Client: An arginine sits in a loop just past two helical leucines on my target, a DNA binding domain protein of the excisionase family from Clostridia. How does a nanobody fare around it?

The target sequence is MRLGDLRDLPPFLTVEEAAELLRLKKRTAYDLVARGEIPSVRLGRFIRIPAASVIRMARLGELEEGGAGPEKHNS

The starting nanobody is QVQLQESGGGLVQAGGSLRLSCAASGTIFSILVMGWYRQAPGKERELVASINFLGIAEYADSVKGRFTISRDNAKNTVYLQMNSLKPEDTAVYYCAVLAITSSSTGRLREYWGQGTQVTVSS

This is the structural model for those sequences.
Amino acid sequence: MRLGDLRDLPPFLTVEEAAELLRLKKRTAYDLVARGEIPSVRLGRFIRIPAASVIRMARLGELEEGGAGPEKHNS
Amino acid sequence: QVQLQESGGGLVQAGGSLRLSCAASGTIFSILVMGWYRQAPGKERELVASINFLGIAEYADSVKGRFTISRDNAKNTVYLQMNSLKPEDTAVYYCAVLAITSSSTGRLREYWGQGTQVTVSS
């Protein structure tokens, strides 16, 4: 896959490109897409994964903790 | 910049256990994948285990059932529990992190630790 050490993600990924990015087996990636656990859009018969959706999913935990950056609760 | 702090390596007898830790710090927007690679003398670096932000792990066949990867998202830390160690597990173990460093562009970076020696004596 051409995404590994690239500076920027393309705006849309194939399911196979998402699998390589996230270290998933192909069949696992297709299964997660089918169940809606990886967001996708349909362009005719083609399935594409918006990179922005992956970025939002990966970031959600950190944004919920603070304003300009993550704040940690003291233990 | 991003810093990876590895710990937990060392010398252990065959059949023993070690736990590796790697904490990522610095300017990171989010982490997509964390994992461990190893390189034995005279061999190519190989993936040992990885875990992505969905919590899905991948293992090399040679370590399945013996090693367990886990991550603590709040601490940006990945752990590798290595049980039933064998002399062939002897290698330098590298922590690796694939991260997004910019909220607006989705810019990817791959970061590597300095490596920690694991030596398994027979």

Consultant: That is target Arg23, numbering each chain sequentially rather than by an antibody scheme. The binder starts with Val33 and Tyr37 against it, while its three CDR loops reach the surrounding helices and loops. All structures and outcomes here are computed, and no experiment confirms them.

Client: What does L98R do in CDR3?

Consultant: Predicted affinity is much higher. Binder Leu98 only grazes target Leu21, whereas arginine hydrogen-bonds to the backbone of target Glu20 and Leu21. Exposed carbonyls at a helix end suit a long, positive donor, which may outweigh the like charge of target Arg23 nearby. Binder Glu58 also leaves target Lys25 for a salt bridge with Arg23. This mutant becomes the working design.

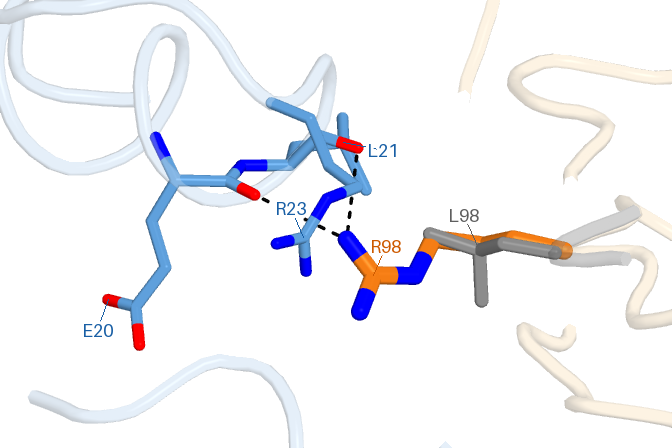
L98R beside target Glu20, Leu21 and Arg23, with the old side chain gray, the new one orange and target residues blue. These views use one predicted model apiece and draw its polar contacts as dashes; the text goes by what most predictions agree on, which may be fewer bonds.

Client: And V33A in CDR1 together with R98L?

Consultant: The pair lowers predicted affinity, so it is dropped. Binder Val33 rests against target Leu22 and Arg23, but alanine keeps no steady contact, and the restored leucine gives up the arginine's hydrogen bonds. The binder shifts, and its Glu58 salt bridge goes. The cost cannot be divided between the two changes.

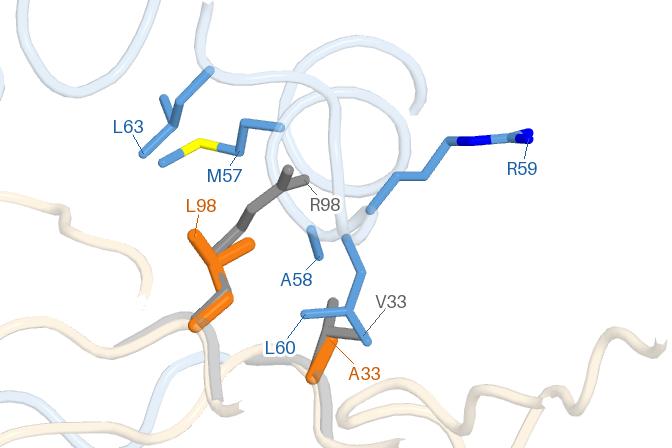
R98L and V33A near target Met57, Ala58, Arg59, Leu60 and Leu63, with the old binder overlaid on the new pose.

Client: How about F53D in CDR2?

Consultant: Predicted affinity is far lower, and we keep the phenylalanine. Binder Phe53 lies on a hydrophobic patch of target Leu22, Val54, Met57 and Ala58. With aspartate, no reliable binding arrangement emerges, plausibly because a small, charged group is costly to bury there.

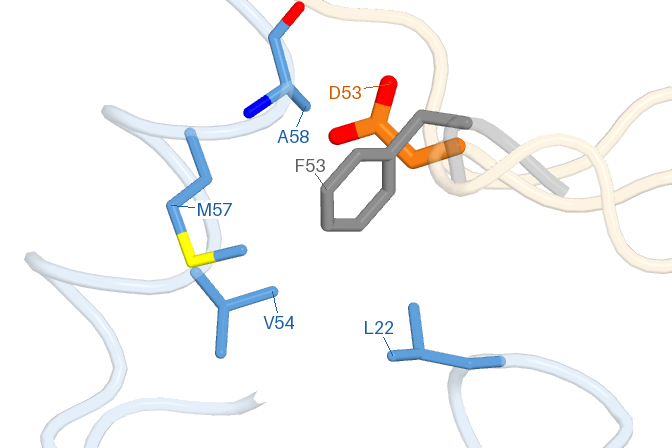
F53D overlaid on the earlier pose, by target Leu22, Val54, Met57 and Ala58.

Client: What happens with I28G in CDR1?

Consultant: Predicted affinity is essentially unchanged. Binder Ile28 merely brushes target Arg59, and glycine has no lasting contact. Neighboring binder Phe29 loses its hold on target Ile55 and Arg59 without evident cost, suggesting that this edge is forgiving. The working design stays as it is.

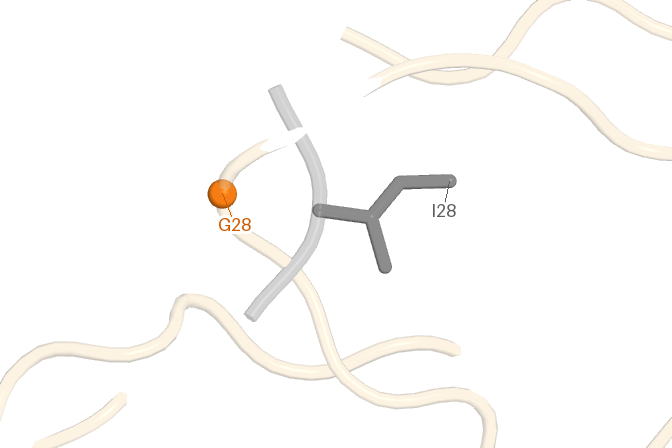
I28G, with no target residue close enough to be drawn.

Client: What of L108N in CDR3?

Consultant: That mutant has much lower predicted affinity and is set aside. Binder Leu108 pairs its backbone with target Arg7 and nestles against target Leu9 and Leu21. Asparagine leaves the binder without a dependable placement. Although similar in size, its polar amide probably suits those leucines poorly.

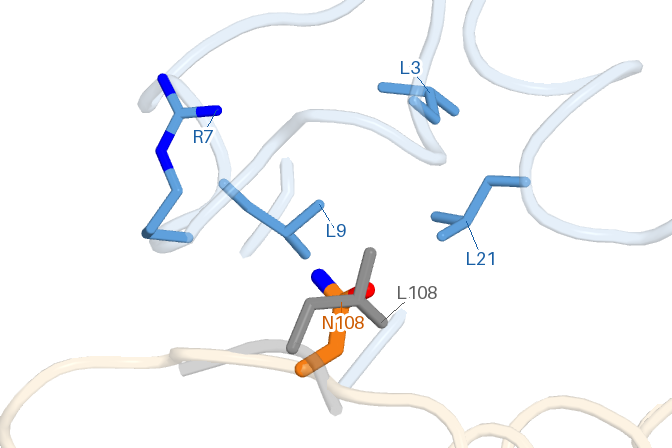
L108N overlaid on the earlier pose, by target Leu3, Arg7, Leu9 and Leu21.

Client: Where does I56Y in CDR2 leave us?

Consultant: With higher predicted affinity. Binder Ile56 touches target Leu24 and Leu32. Tyrosine keeps both, adds target Thr28, Lys72 and Asn74, and hydrogen-bonds to target Arg35. The backbone of binder Leu54 and Gly55 now bonds to Lys72 as well, and binder Ala57 meets target Glu71. A broad ring with a polar tip seems to suit this mixed surface beside the target's tail. Tyr56 joins Arg98 in the working design.

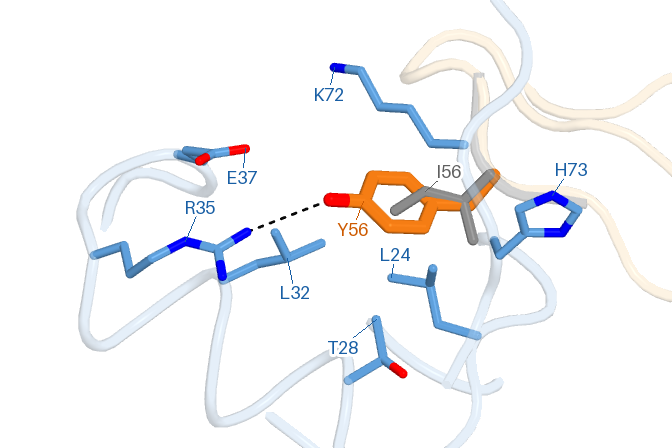
I56Y among target Leu24, Thr28, Leu32, Arg35, Glu37, Lys72 and His73.

Client: What comes of F53S?

Consultant: Predicted affinity is lower, so Phe53 stays. Of the ring's four target partners, serine retains only Ala58. Binder Leu54 trades target Ile38 for Met57, and binder Asn73 and Arg107 pick up contacts elsewhere, but these apparently cannot replace the lost hydrophobic cover.

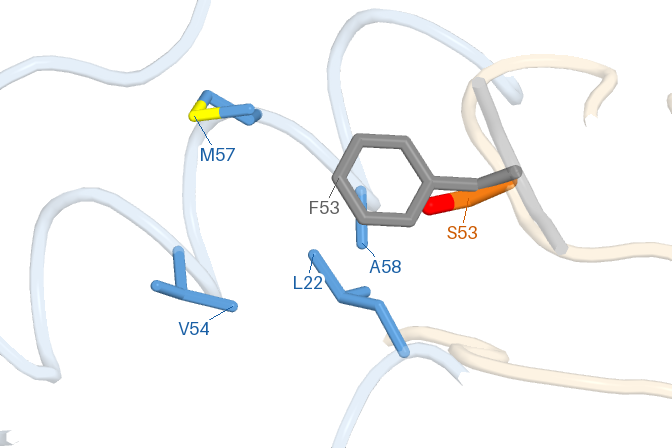
F53S facing target Leu22, Val54, Met57 and Ala58.

Client: And F53V?

Consultant: Here predicted affinity is much lower, and the change is not kept. Valine also reaches only target Ala58, and binder Phe29 loses its backbone hydrogen bond to target Arg59. Being hydrophobic is seemingly not enough without the ring's reach. The contacts do not clearly explain why valine fares worse than serine.

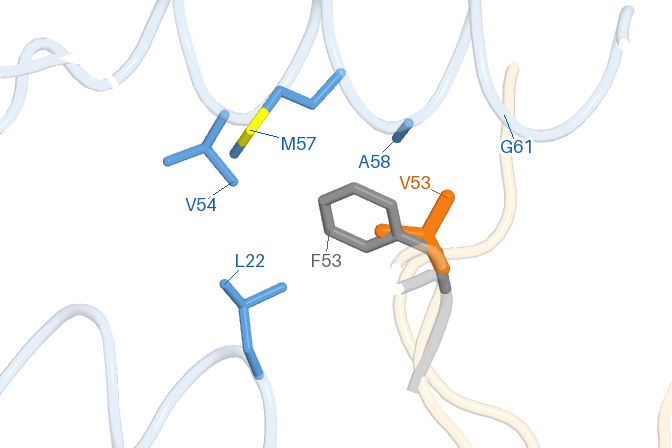
F53V near target Leu22, Val54, Met57, Ala58 and Gly61.

Client: What about L108V?

Consultant: It leaves predicted affinity about level. Valine preserves the backbone bond to target Arg7 and the packing against target Leu9 and Leu21, while binder Leu32 gains a contact with target Leu22. Taken with the asparagine result, this suggests that nonpolar character matters more here than exact length. With no clear gain, Leu108 remains.

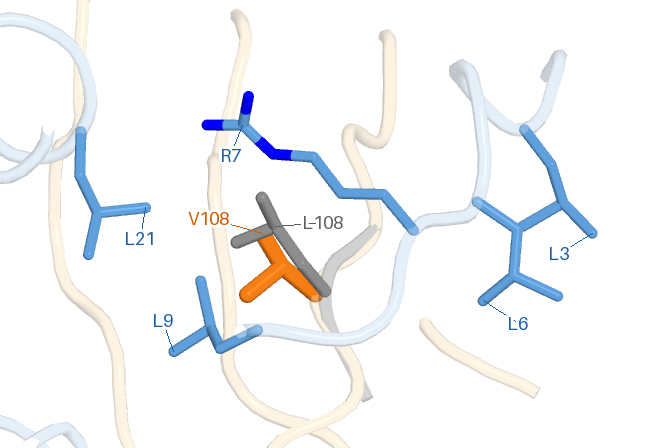
L108V beside target Leu3, Leu6, Arg7, Leu9 and Leu21.

Client: Next door in CDR3, what does R107K do?

Consultant: There is no real change in predicted affinity. Binder Arg107 forms a salt bridge with target Asp8, and lysine does the same while also touching target Leu6. Either positive group appears to serve, and the working design keeps arginine.

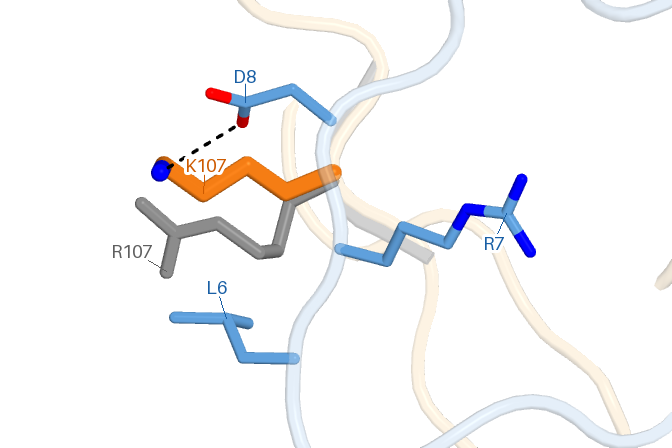
R107K next to target Leu6, Arg7 and Asp8.

Client: How does Y56R turn out?

Consultant: Predicted affinity is far lower, so we stay with tyrosine. The ring's contacts around target Leu24, Leu32 and the tail disappear. The binder shifts, placing its arginine against target Gly4 and in a salt bridge with Asp5, while binder Ser30 leaves target Ala58 and Arg59. A positive charge may be unwelcome at the original spot, near target Arg35 and Lys72.

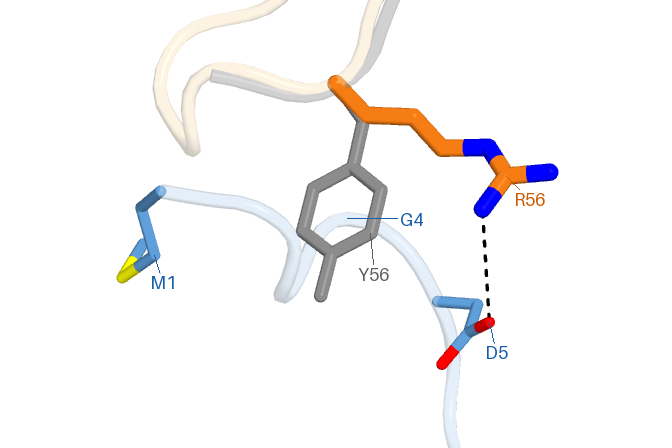
Y56R near target Met1, Gly4 and Asp5, with the old binder overlaid on the new pose.

Client: And E58R in CDR2?

Consultant: Much lower predicted affinity rules that mutant out. Binder Glu58 makes the salt bridge with target Arg23, and with arginine there no trustworthy complex is found. Reversing the charge probably turns attraction into repulsion, with target Lys25 also close by.

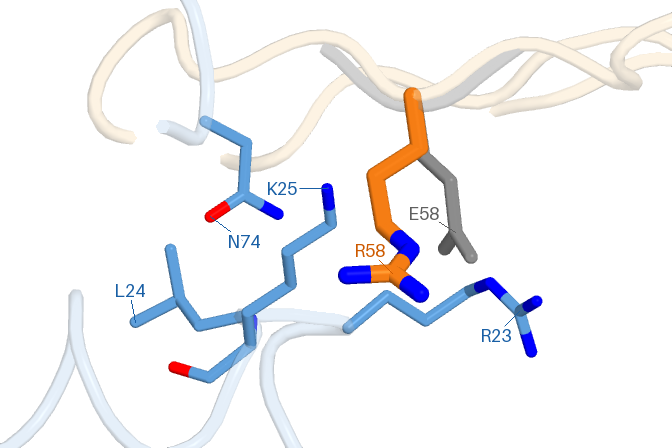
E58R overlaid on the earlier pose, by target Arg23, Leu24, Lys25 and Asn74.

Client: What is the effect of L54V in CDR2?

Consultant: Predicted affinity ends up far lower, and leucine is retained. Binder Leu54 leans on target Ile38 and bonds through its backbone to target Lys72. Valine loses both interactions and only skims Lys72. It may be too short for Ile38, and branching next to the backbone may also disturb the loop.

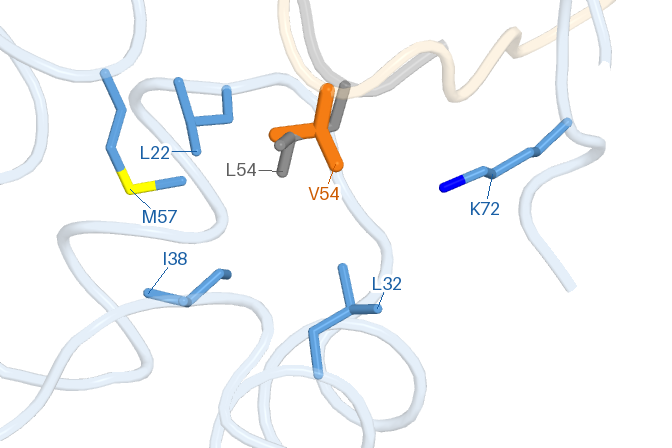
L54V among target Leu22, Leu32, Ile38, Met57 and Lys72.

Client: What about R98K?

Consultant: It gives much lower predicted affinity, so Arg98 stays. Lysine scarcely reaches target Glu20 and Leu21, where arginine makes its hydrogen bonds. The binder shifts, and its Gly55, Tyr56 and Ala57 lose contacts with target Lys72 and Glu71. Since neither lysine nor leucine matches arginine, the length and multiple donors of the guanidinium side chain probably matter beyond charge alone.

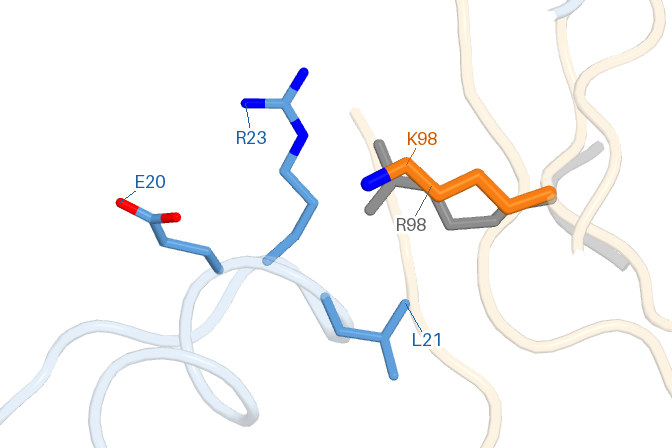
R98K beside target Glu20, Leu21 and Arg23.

Client: Suppose F29Y in CDR1 comes with G106H in CDR3?

Consultant: Together they make predicted affinity higher. Binder Tyr29 repeats the phenylalanine's contacts with target Ile55 and Arg59. Binder His106 keeps the glycine's backbone bond to target Leu9 and adds packing against target Ala52 and Ile55. Covering more of that helix could be the reason, but neither change appears alone, so neither can take the credit. Both enter the working design.

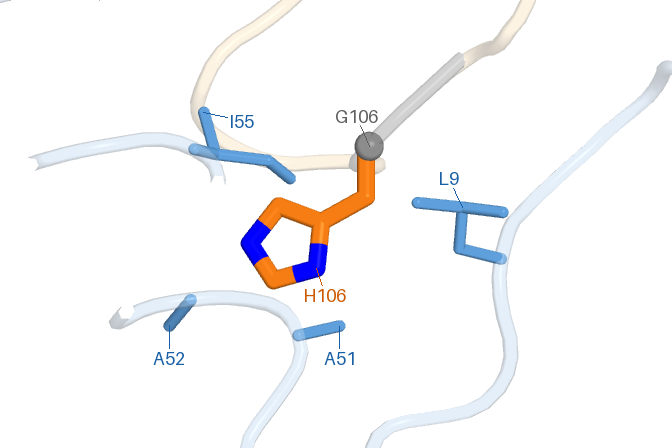
G106H beside target Leu9, Ala51, Ala52 and Ile55.

Client: How do V33W and A57L fare as a pair?

Consultant: Predicted affinity is lower, and neither is adopted. Binder Trp33 touches target Arg23 but loses the valine's contact with target Leu22. Binder Leu57 stays against target Glu71 and adds a backbone bond to Lys72, while binder Tyr59 loses its hydrogen bond and packing with Glu71. The extra bulk may unsettle the fit, though either change could be responsible.

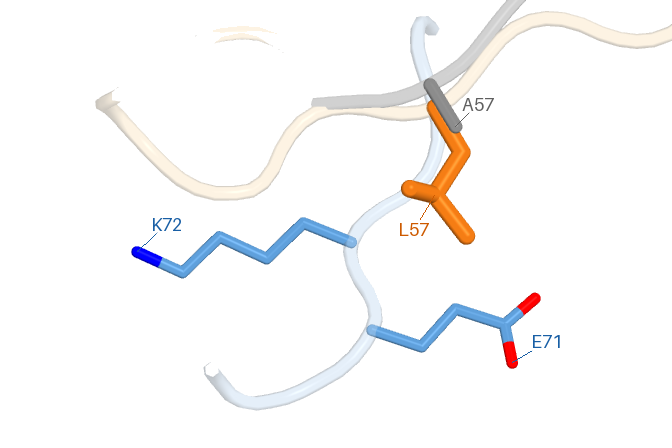
A57L next to target Glu71 and Lys72.

Client: What does N52L do in CDR2?

Consultant: Predicted affinity comes out much lower, so asparagine remains. Binder Asn52 both rests on target Leu22 and hydrogen-bonds to its backbone. The leucine mutant has no convincing docked position. Its side chain cannot make that bond, and would probably leave a buried backbone group without a partner.

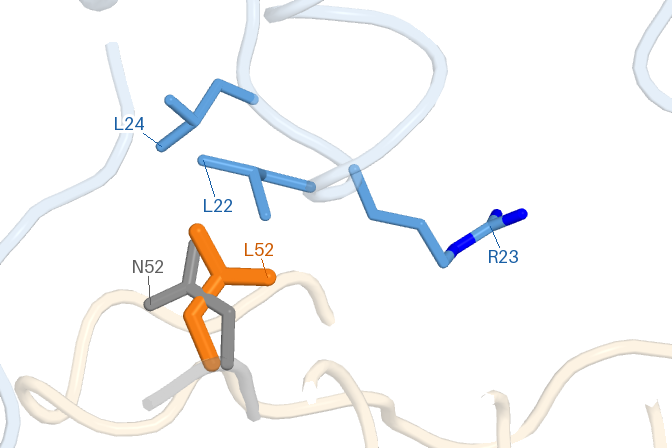
N52L overlaid on the earlier pose, by target Leu22, Arg23 and Leu24.

Client: And Y56R combined with E110Y in CDR3?

Consultant: The combination has far lower predicted affinity and is discarded. The binder sits differently, with Arg56 holding none of the tyrosine's contacts. Binder Tyr110 reaches target Leu63, where glutamate has no steady partner. Y56R alone carries a large penalty, so it is the likely cause, and the effect of E110Y by itself is unknown.

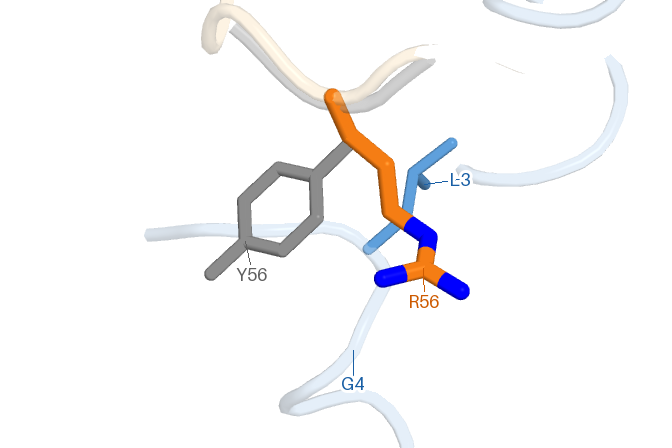
Y56R near target Leu3 and Gly4, with the old binder overlaid on the new pose.

Client: What does F53V do in the current working design?

Consultant: Predicted affinity is again lower, though less steeply than before. Valine keeps target Ala58 but gives up Leu22, Val54 and Met57. Binder Leu54 reaches target Met57 and binder Ile51 meets target Glu71, which may soften the loss. Phe53 stays.

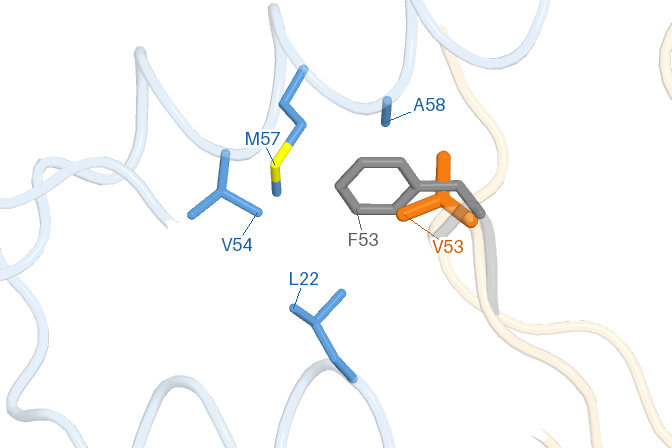
F53V facing target Leu22, Val54, Met57 and Ala58.

Client: Which design comes out best overall?

Consultant: The one carrying L98R, I56Y, F29Y and G106H. Its predicted affinity is much higher than that of the start, and its interface is modelled with confidence.

Its sequence is QVQLQESGGGLVQAGGSLRLSCAASGTIYSILVMGWYRQAPGKERELVASINFLGYAEYADSVKGRFTISRDNAKNTVYLQMNSLKPEDTAVYYCAVRAITSSSTHRLREYWGQGTQVTVSS

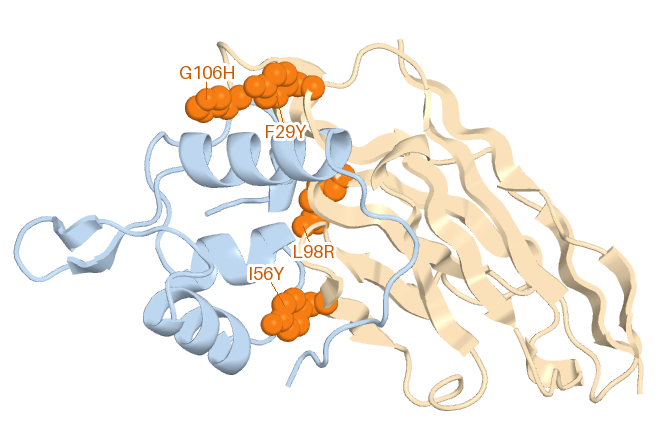
The whole final complex, with the target pale blue, the binder pale orange and the side chains that differ from the start as orange spheres.

Client: So what does this target want from a binder?

Consultant: The predictions favor a hydrophobic center with well-placed polar partners. In the binder's CDR2, that means Phe53 over target Leu22, Val54, Met57 and Ala58, Leu54 reaching target Ile38, and Tyr56 between target Leu24, Leu32 and the tail. Binder Asn52 and Arg98 supply hydrogen bonds to the target backbone from Glu20 to Leu22, and binder Glu58 answers the charge of target Arg23.

In CDR3, they favor leucine or valine at 108 against target Leu9 and Leu21, and accept arginine or lysine at 107 opposite target Asp8. Binder Tyr29 and His106 are favored as a pair around target Ile55, while binder position 28 tolerates losing its side chain.

They argue against shrinking binder residues 53 or 54, putting arginine at 56 or 58, placing a polar amide at 108, or removing the hydrogen-bonding group at 52. Even similar side chains need care, since lysine does not stand in for arginine at 98.